The target was a YdhG-like domain-containing protein from Actinomycetes.

Target sequence: MGDVDKILEKGGALTRQVHELLLELFPDAVLTADDENIGYGTTTGYKGLKFTVAPFSGYVRLGIAGGAALDDPANLMQGTGKVHRHLKVRSAGQLADPALRDLLAAALE

Starting antibody Fv, numbered sequentially along each chain: VH: QVQLQQWGAGLLKPSETLSLTCAVYGGSFEGYEWSWIRQPPGKGLEWIGEIDQSGSTNYNPSLKSRVTMSVDTSKNQFSLKVSSVTAADTAVYFCARFDLIEDRMDVWGKGTTVTVSS VL: QSVLTQPPSASGTPGQRVSISCSGSSSLGGLPGVWWYQQLPGTAPKLLIFSFDDRPSGVPDRFSGSKSGTSASLAISGLRSEDEADYYCAALDTSIGARVFGTGTKVTVL

This is the structural model for those sequences.
């Protein structure tokens, strides 16, 4: 069983729904994983990383590589780091928000 | 598991240069920043600075004129130098790893006691 | 110089809730994010909370963080004797890229 599958099993339905949305938007993603995160990138390394997914109690943490430089007119992102941002997905309804899809698409450009 | 081991001379005279090294075991340098933090006896924590794998640094402005950090990626090590030490530089010095992706300082060294004699 | 101010001490009996405040000086502007650390005697600090209220794997859920305006709080519910330690908040001064630790709070379990 791969490390990606372990995280999806641990995270349940909401984590799988975020995973499926990211694969819809980024079908050529190279997937990586550690004990807590699935990575979605153009390569297996940090430089190519675009998104991360980690299940938490009560939400999925969706990481946005380079998010500090992205426009966020809907104020969806959180985070205090120099480069990266994240958002917390607490329900499947949030995945239907067109502002979220626009933000994720912008992160891929 | 990622571990940080640190070493350096623990007893200095005034005006000497403090020099400490921290080695990283079980992890990569990419995606992290590497920090030094100090704690004088009975006092709080003071951030000294950070360095990334390219050697790009950022220092506490109150210490900047006396501080130099460096990195040796071939050895997975980073180092701190503090010049012109005084008794005020007596402290336990910690190295630490900052995870840029998860936005947190998650791994700390055990600390090195540095005493500057009077 | 940027400062994060904490009360010097806090106390409670086992089972009680203790809260620790963290207030930034005006030179920090707002608090764009706060980390909380526990330091047991003679040890290195340990991360308890990041990004105001995120809890690392392995930290009990009786530790929680929150933000109100320009200040942040750490709460310890169900206080236990092993929680007796020093606690520090931290923040990034984004104007200069410098990290700042709070003044520290000694928690005593009575």
């Amino acid at each position: 069983m791969g490390d990606v599958d372990k995280i999806l099993e641990k995270g349940g339905a909401l984590t799988r729904q975020v995973h499926e949305l990211l694969l819809e938007l980024f079908p050529d993603a190279v997937l990586t994983a550690d004990d807590e995160n699935i990575g979605y990138g153009t390569t297996t390394g940090y430089k190519g990383l675009k998104f991360t997914v980690a299940p938490f109690s009560g939400y999925v943490r969706l990481g946005i590589a380079g998010g500090a430089a992205l426009d966020d007119p809907a104020n969806l992102m959180q985070g205090t780091g120099k480069v990266h941002r994240h958002l917390k997905v607490r329900s499947a309804g949030q995945l239907a928000d067109p502002a979220l899809r626009d933000l994720l698409a912008a992160a891929l450009e | 598991q990622v571990q940080l081991q640190q070493w350096g001379a623990g007893l200095l005279k005034p005006s000497e240069t403090l020099s400490l090294t921290c080695a990283v075991y079980g992890g990569s340098f990419e995606g992290y920043e590497w920090s030094w933090i100090r704690q004088p006896p009975g006092k709080g924590l003071e951030w000294i600075g950070e360095i990334d794998q390219s050697g790009s640094t950022n220092y506490n402005p109150s210490l900047k004129s006396r501080v130099t950090m460096s990195v040796d990626t071939s050895k997975n090590q980073f180092s701190l130098k503090v010049s012109s030490v005084t008794a005020a530089d007596t402290a336990v010095y910690f190295c630490a790893r900052f995870d840029l992706i998860e936005d947190r300082m998650d791994v700390w060294g055990k600390g090195t006691t540095v005493t500057v004699s009077s | 110089q940027s400062v994060l101010t904490q009360p010097p001490s806090a106390s409670g009996t086992p089972g009680q809730r203790v809260s620790i405040s963290c207030s930034g000086s005006s030179s920090l502007g707002g608090l764009p994010g706060v980390w909380w650390y526990q330091q047991l005697p003679g040890t290195a600090p340990k991360l308890l909370i990041f990004s105001f209220d995120d809890r690392p794997s392995g930290v009990p859920d009786r530790f929680s963080g929150s933000k109100s305006g320009t200040s942040a709080s750490l709460a310890i519910s169900g206080l236990r004797s092993e929680d007796e330690a020093d606690y520090y908040c931290a923040a990034l001064d984004t104007s200069i890229g410098a990290r700042v630790f709070g003044t520290g709070t000694k928690v005593t379990v009575l």

All structures and binding changes described here were computed, and none was checked by experiment.

The first trial, heavy E33W+E50D, gave a poorer predicted binder than the starting design. It put a bulky aromatic in place of a glutamate in CDR-H1 and shortened another acid in CDR-H2. Neither design could be placed reliably on the target, so no contacts explained the drop. The starting design remained the parent, the design on which the next swaps were made.

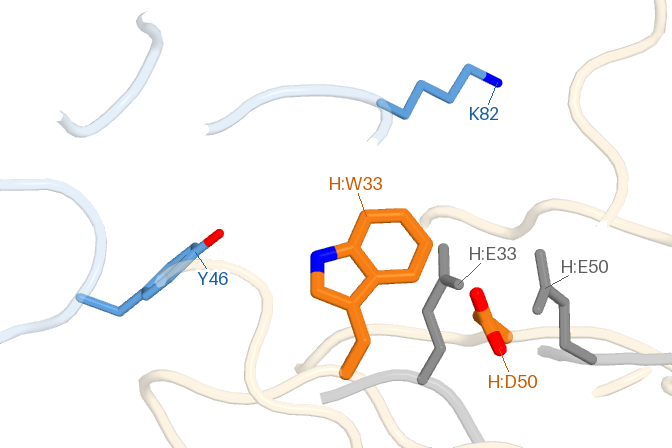
Heavy E33W+E50D with target Y46 and K82, showing old side chains in gray, new ones in orange and target residues in blue. These views use one predicted model apiece and draw its polar contacts as dashes; the discussion ignores those that don't recur across predictions.

Heavy E30D left predicted binding about the same. This CDR-H1 swap kept the negative charge and shortened the side chain by one methylene. The binding mode was still uncertain, so little could be learned about the position, and the swap was not kept.

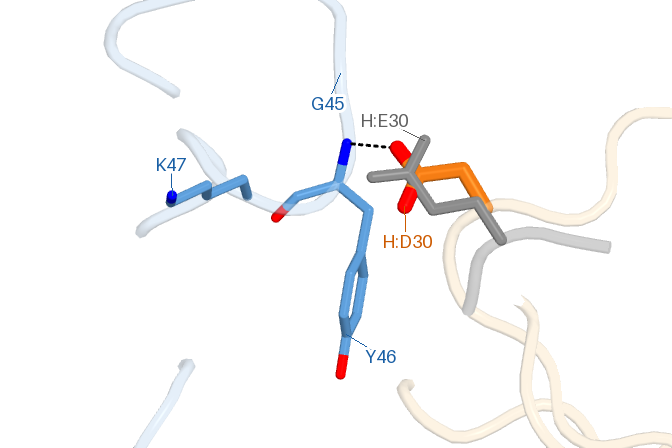
Heavy E30D with target G45, Y46 and K47.

Light S51D+G97D produced a better predicted binder. The antibody now had a well-defined position on the target, and both new aspartates found partners. Light D51, in CDR-L2, lay against target H86 and hydrogen-bonded to it, while light D97, in CDR-L3, formed a salt bridge with target K82. Acids plausibly suited this stretch of the target, which is rich in lysine and histidine, although neither swap could be credited alone. The pair was carried forward in the new parent.

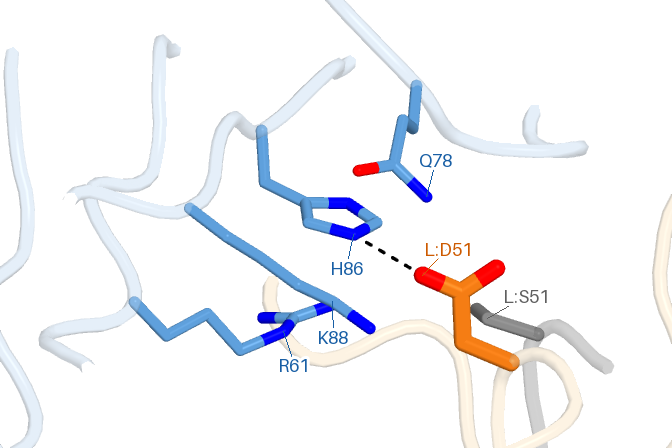
Light S51D with target R61, Q78, H86 and K88.

With heavy E102M, the design was a much better predicted binder. The old CDR-H3 glutamate had made a hydrogen bond to target N37, and both a salt bridge and a backbone hydrogen bond to target R61. Methionine kept the backbone bond and exchanged the other interactions for packing against target F56 and R61. Its neighbor, heavy I101, gained a backbone hydrogen bond to target R61 too. An aromatic ring and the aliphatic stem of an arginine can form a good surface for a flexible nonpolar side chain, which also costs less to remove from water than a carboxylate. That may have outweighed the lost salt bridge. This design became the parent.

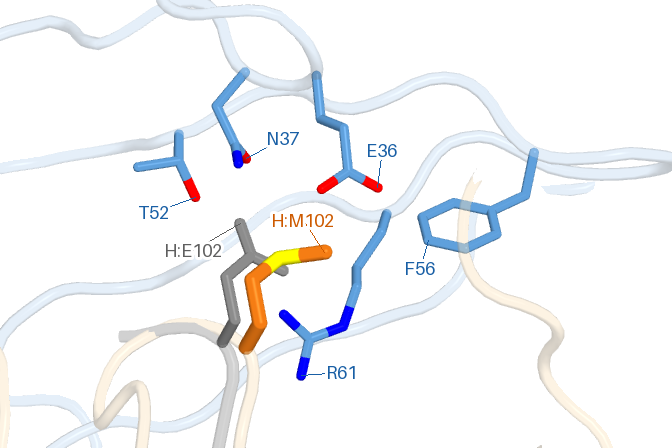
Heavy E102M with target E36, N37, T52, F56 and R61.

The framework swap light F50Y made a poorer predicted binder. Phenylalanine had rested against target F56, whereas tyrosine only grazed target F56 and R61. The two side chains differ by a single hydroxyl, which perhaps found neither room nor a hydrogen-bonding partner and displaced the ring. Light F50 was retained.

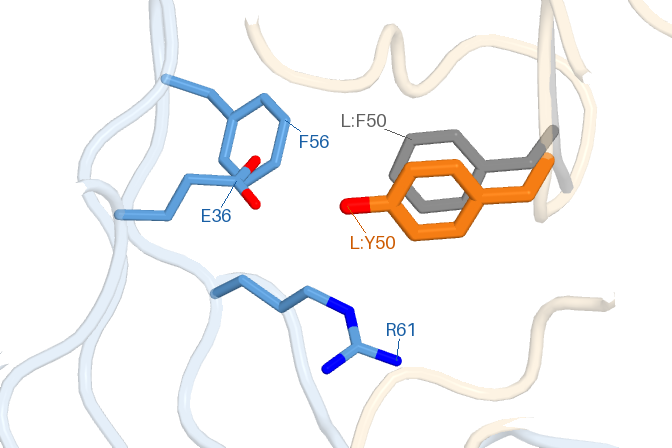
Light F50Y with target E36, F56 and R61.

Heavy L100P, in CDR-H3, was also a poorer predicted binder than the parent. Leucine had made only glancing contact with target Y46 and H84. Proline sat more closely against target H84, and heavy E33 picked up contacts with target G81 and K82. However, heavy I101 lost its packing against target Y46 and L49, and light D97 lost its salt bridge to target K82. Proline restricts the backbone, so it may have reshaped the loop at a cost greater than the local gains. The swap was dropped.

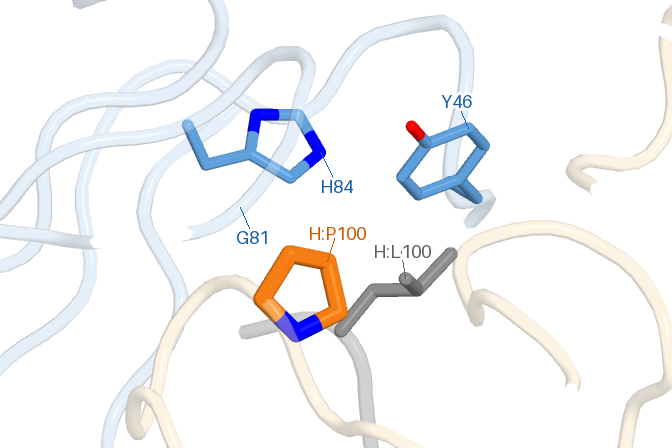
Heavy L100P with target Y46, G81 and H84.

The next trial, heavy N58I+R104S, yielded a poorer predicted binder. Heavy position 58, in CDR-H2, only brushed target K82 with either side chain. The clearer change was in CDR-H3, where heavy R104 had formed a salt bridge with target E36 and the short serine made no lasting contact. Losing that reach may have contributed, but the two swaps were not tested separately. The parent stayed as it was.

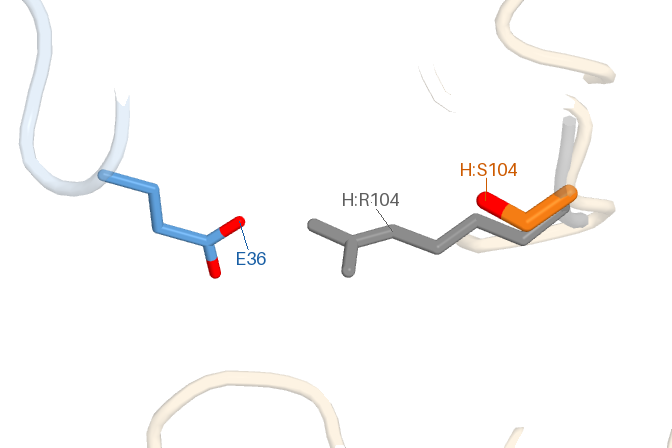
Heavy R104S with target E36.

Heavy D103R + light D51R gave a far poorer predicted binder. In the parent, light D51 hydrogen-bonded to target H86 and formed a salt bridge with target K88, while heavy D103, in CDR-H3, lightly touched target R61, T80 and G81. With both charges reversed, the antibody no longer had a reliable placement. Repulsion from the target's basic residues was a likely cause, though the share of each arginine was unknown. Neither was kept.

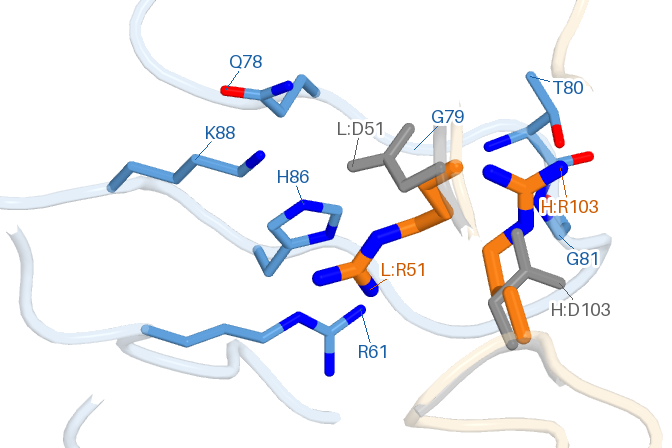
Heavy D103R + light D51R laid onto the parent's pose, with target R61, T80, G81, H86 and K88.

Heavy D103T + light R55L was neither a better nor a poorer predicted binder to any clear degree. Threonine kept faint contacts with target R61 and G81, and light position 55, in CDR-L2, skimmed target F56 as either arginine or leucine. Neither original residue had made a salt bridge with the target, which may be why both charges could be removed together with little effect. The parent was unchanged.

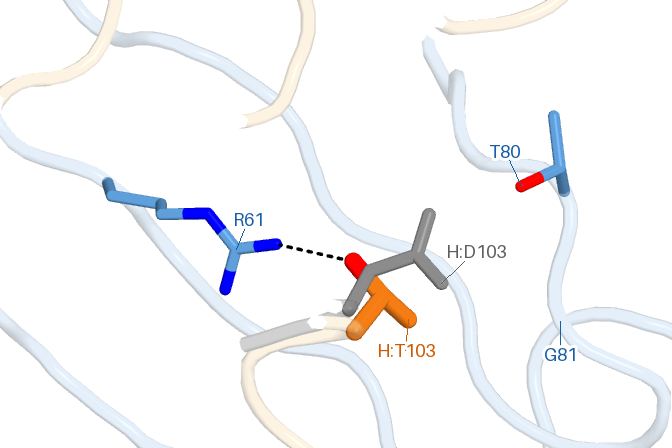
Heavy D103T with target R61, T80 and G81.

Heavy M102Y+D103Y turned the parent into a much poorer predicted binder. Heavy Y102 still packed against target F56 and R61 and added a hydrogen bond to target N37, but it lacked methionine's backbone bond to target R61. Heavy Y103 pressed against target T80 and G81, which the aspartate had scarcely reached, and light D51 lost its hydrogen bond to target H86. Two adjacent rings may have been too bulky to fit without disturbing existing bonds. Both swaps were discarded.

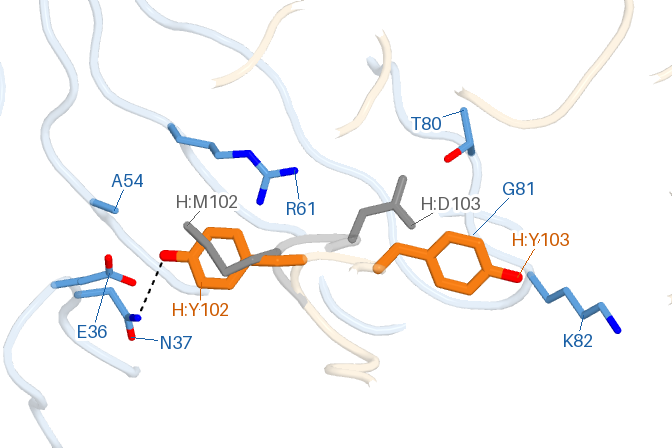
Heavy M102Y+D103Y with target N37, R61, T80 and G81.

Heavy M102Y+D103E was a poorer predicted binder than the parent as well, though by a smaller margin. Here heavy Y102 kept the backbone bond to target R61 and hydrogen-bonded to target N37, but packed against target E36 and R61 instead of F56 and R61. Heavy E103 reached target G79 and made hydrogen bonds to target T80 and G81. Compared with the previous trial, this showed that glutamate was preferred to tyrosine next to heavy Y102. The extra hydrogen bonds still did not match the parent, possibly because methionine fitted its site better than a rigid ring. Heavy M102 and D103 stayed.

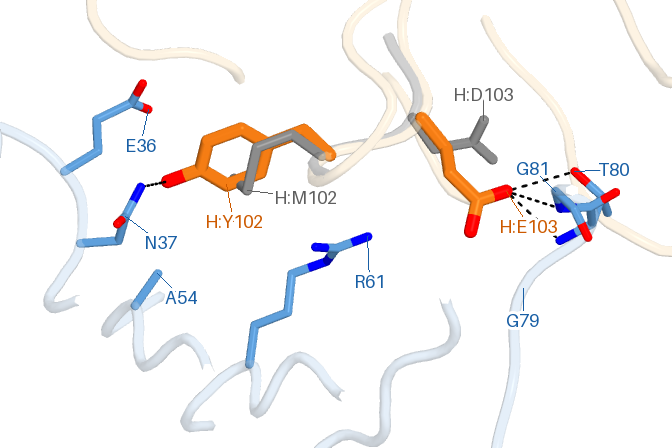
Heavy M102Y+D103E with target E36, N37, R61, G79, T80 and G81.

After heavy R104Y + light D97E, predicted binding was essentially unchanged. The longer acid at light position 97 preserved the salt bridge to target K82. Heavy Y104 gave up arginine's salt bridge to target E36 and kept only a marginal contact there. That bridge therefore seemed dispensable, unless the light swap made up for it, and the earlier drop with heavy N58I+R104S may have owed more to serine's small size or to the isoleucine. Neither swap was carried forward.

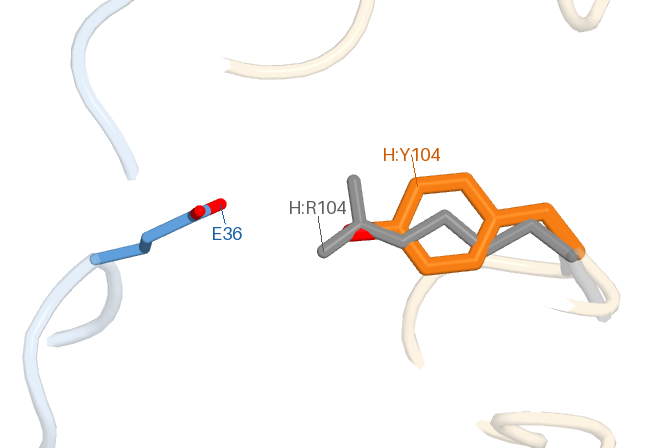
Heavy R104Y with target E36.

Light D53E+T94P made a better predicted binder. In CDR-L2, light D53 had only just reached target K88. Glutamate, one methylene longer, formed salt bridges with both target K88 and R90 and lay against target Y59. Heavy M102 also gained packing against target N37. Light position 94, in CDR-L3, had no persistent target contact before or after. The added reach of the acid was the more evident explanation, but an effect of proline on loop shape could not be excluded. Both swaps passed into the new parent.

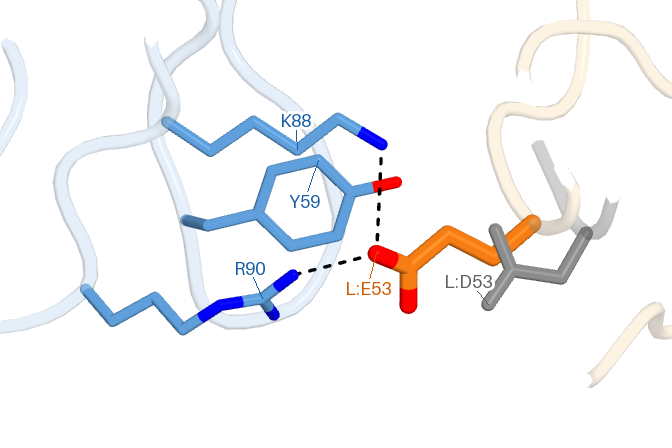
Light D53E with target Y59, K88 and R90.

Light F50P+D51A resulted in a far poorer predicted binder. Light F50 had packed against target F56 and R61, and light D51 had held target H86 by a hydrogen bond and target K88 by a salt bridge and a backbone bond. Neither replacement kept a stable contact, and the antibody shifted on the target. Light E53 lost its packing with target Y59 and its bridge to target K88, while heavy M102 moved its packing from target N37 to R61. New contacts from light F52 to target Q78 and G79 did not make up the difference. The original pair probably helped hold this part of the light chain in place, and it was retained.

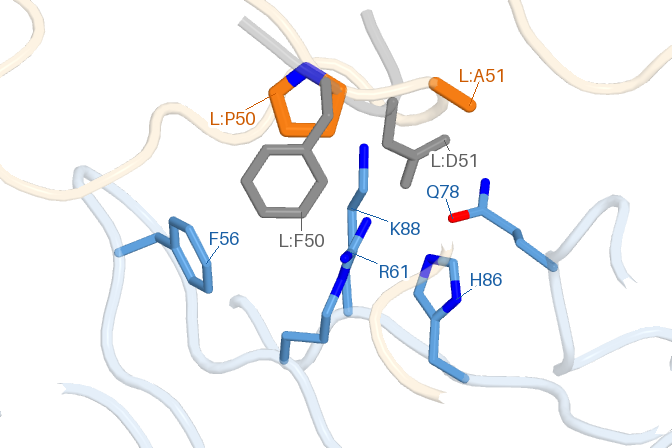
Light F50P+D51A with target F56, R61, Q78, H86 and K88.

With heavy L100R + light P32R, the design was a much poorer predicted binder. Heavy R100 touched target Y46 and H84 as lightly as leucine had. In CDR-L1, light P32 had rested on target T80, and its replacement brought a positive charge close to target R85. Packing was also lost between heavy I101 and target H84, heavy M102 and target N37, and light E53 and target Y59. Charge repulsion may have loosened the wider interface, although neither swap was tested alone. The parent was kept.

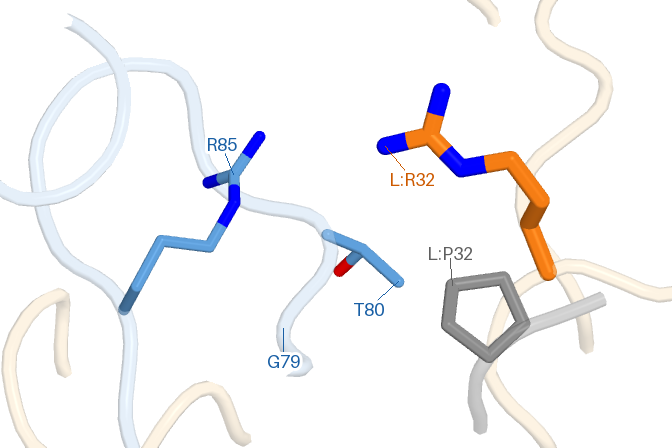
Light P32R with target G79, T80 and R85.

The best design overall carried heavy E102M and light S51D+D53E+T94P+G97D. It was a far better predicted binder than the starting design, and its interface was modelled with confidence.

Final design: VH: QVQLQQWGAGLLKPSETLSLTCAVYGGSFEGYEWSWIRQPPGKGLEWIGEIDQSGSTNYNPSLKSRVTMSVDTSKNQFSLKVSSVTAADTAVYFCARFDLIMDRMDVWGKGTTVTVSS VL: QSVLTQPPSASGTPGQRVSISCSGSSSLGGLPGVWWYQQLPGTAPKLLIFDFEDRPSGVPDRFSGSKSGTSASLAISGLRSEDEADYYCAALDPSIDARVFGTGTKVTVL

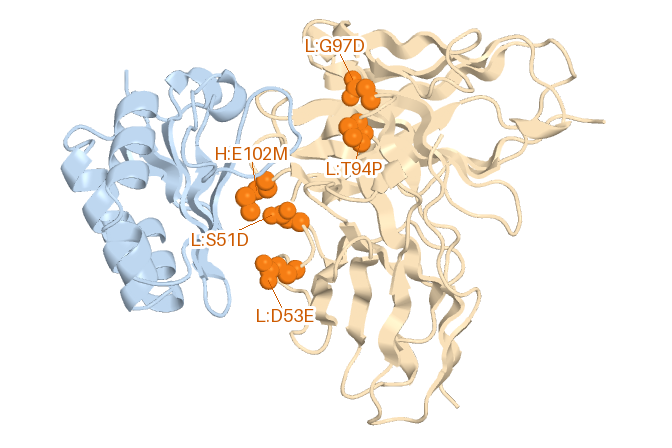
The whole final complex, with the target in pale blue, the binder in pale orange and side chains that differ from the start as orange spheres.

Taken together, the predictions favored a nonpolar CDR-H3 tip beside an acidic CDR-L2. Heavy I101 packed against target Y46, L49, T52 and H84, and both it and heavy M102 made backbone hydrogen bonds to target R61. Methionine did much better than glutamate at heavy position 102. On the light chain, D51, E53 and the untested D54 engaged the target patch of Y59, R61, H86, K88 and R90, with the longer acid apparently preferred at light position 53. Light F50 supplied a plain aromatic ring against target F56 and R61, and light P32 and L92 covered target T80. An acid at light position 97 could pair with target K82, although that bridge was not among the final design's main contacts. Heavy positions 103 and 104 tolerated threonine and tyrosine, respectively, in paired swaps.

The predictions disfavored a hydroxyl on light F50, proline at heavy position 100, and removing light F50 and D51 together. They also went against the combinations that put tyrosine at heavy position 102 or brought new arginines toward the target's basic residues. Added contacts were not enough in themselves, and the favored designs kept both the CDR-H3 packing and the light chain's charge pairs intact.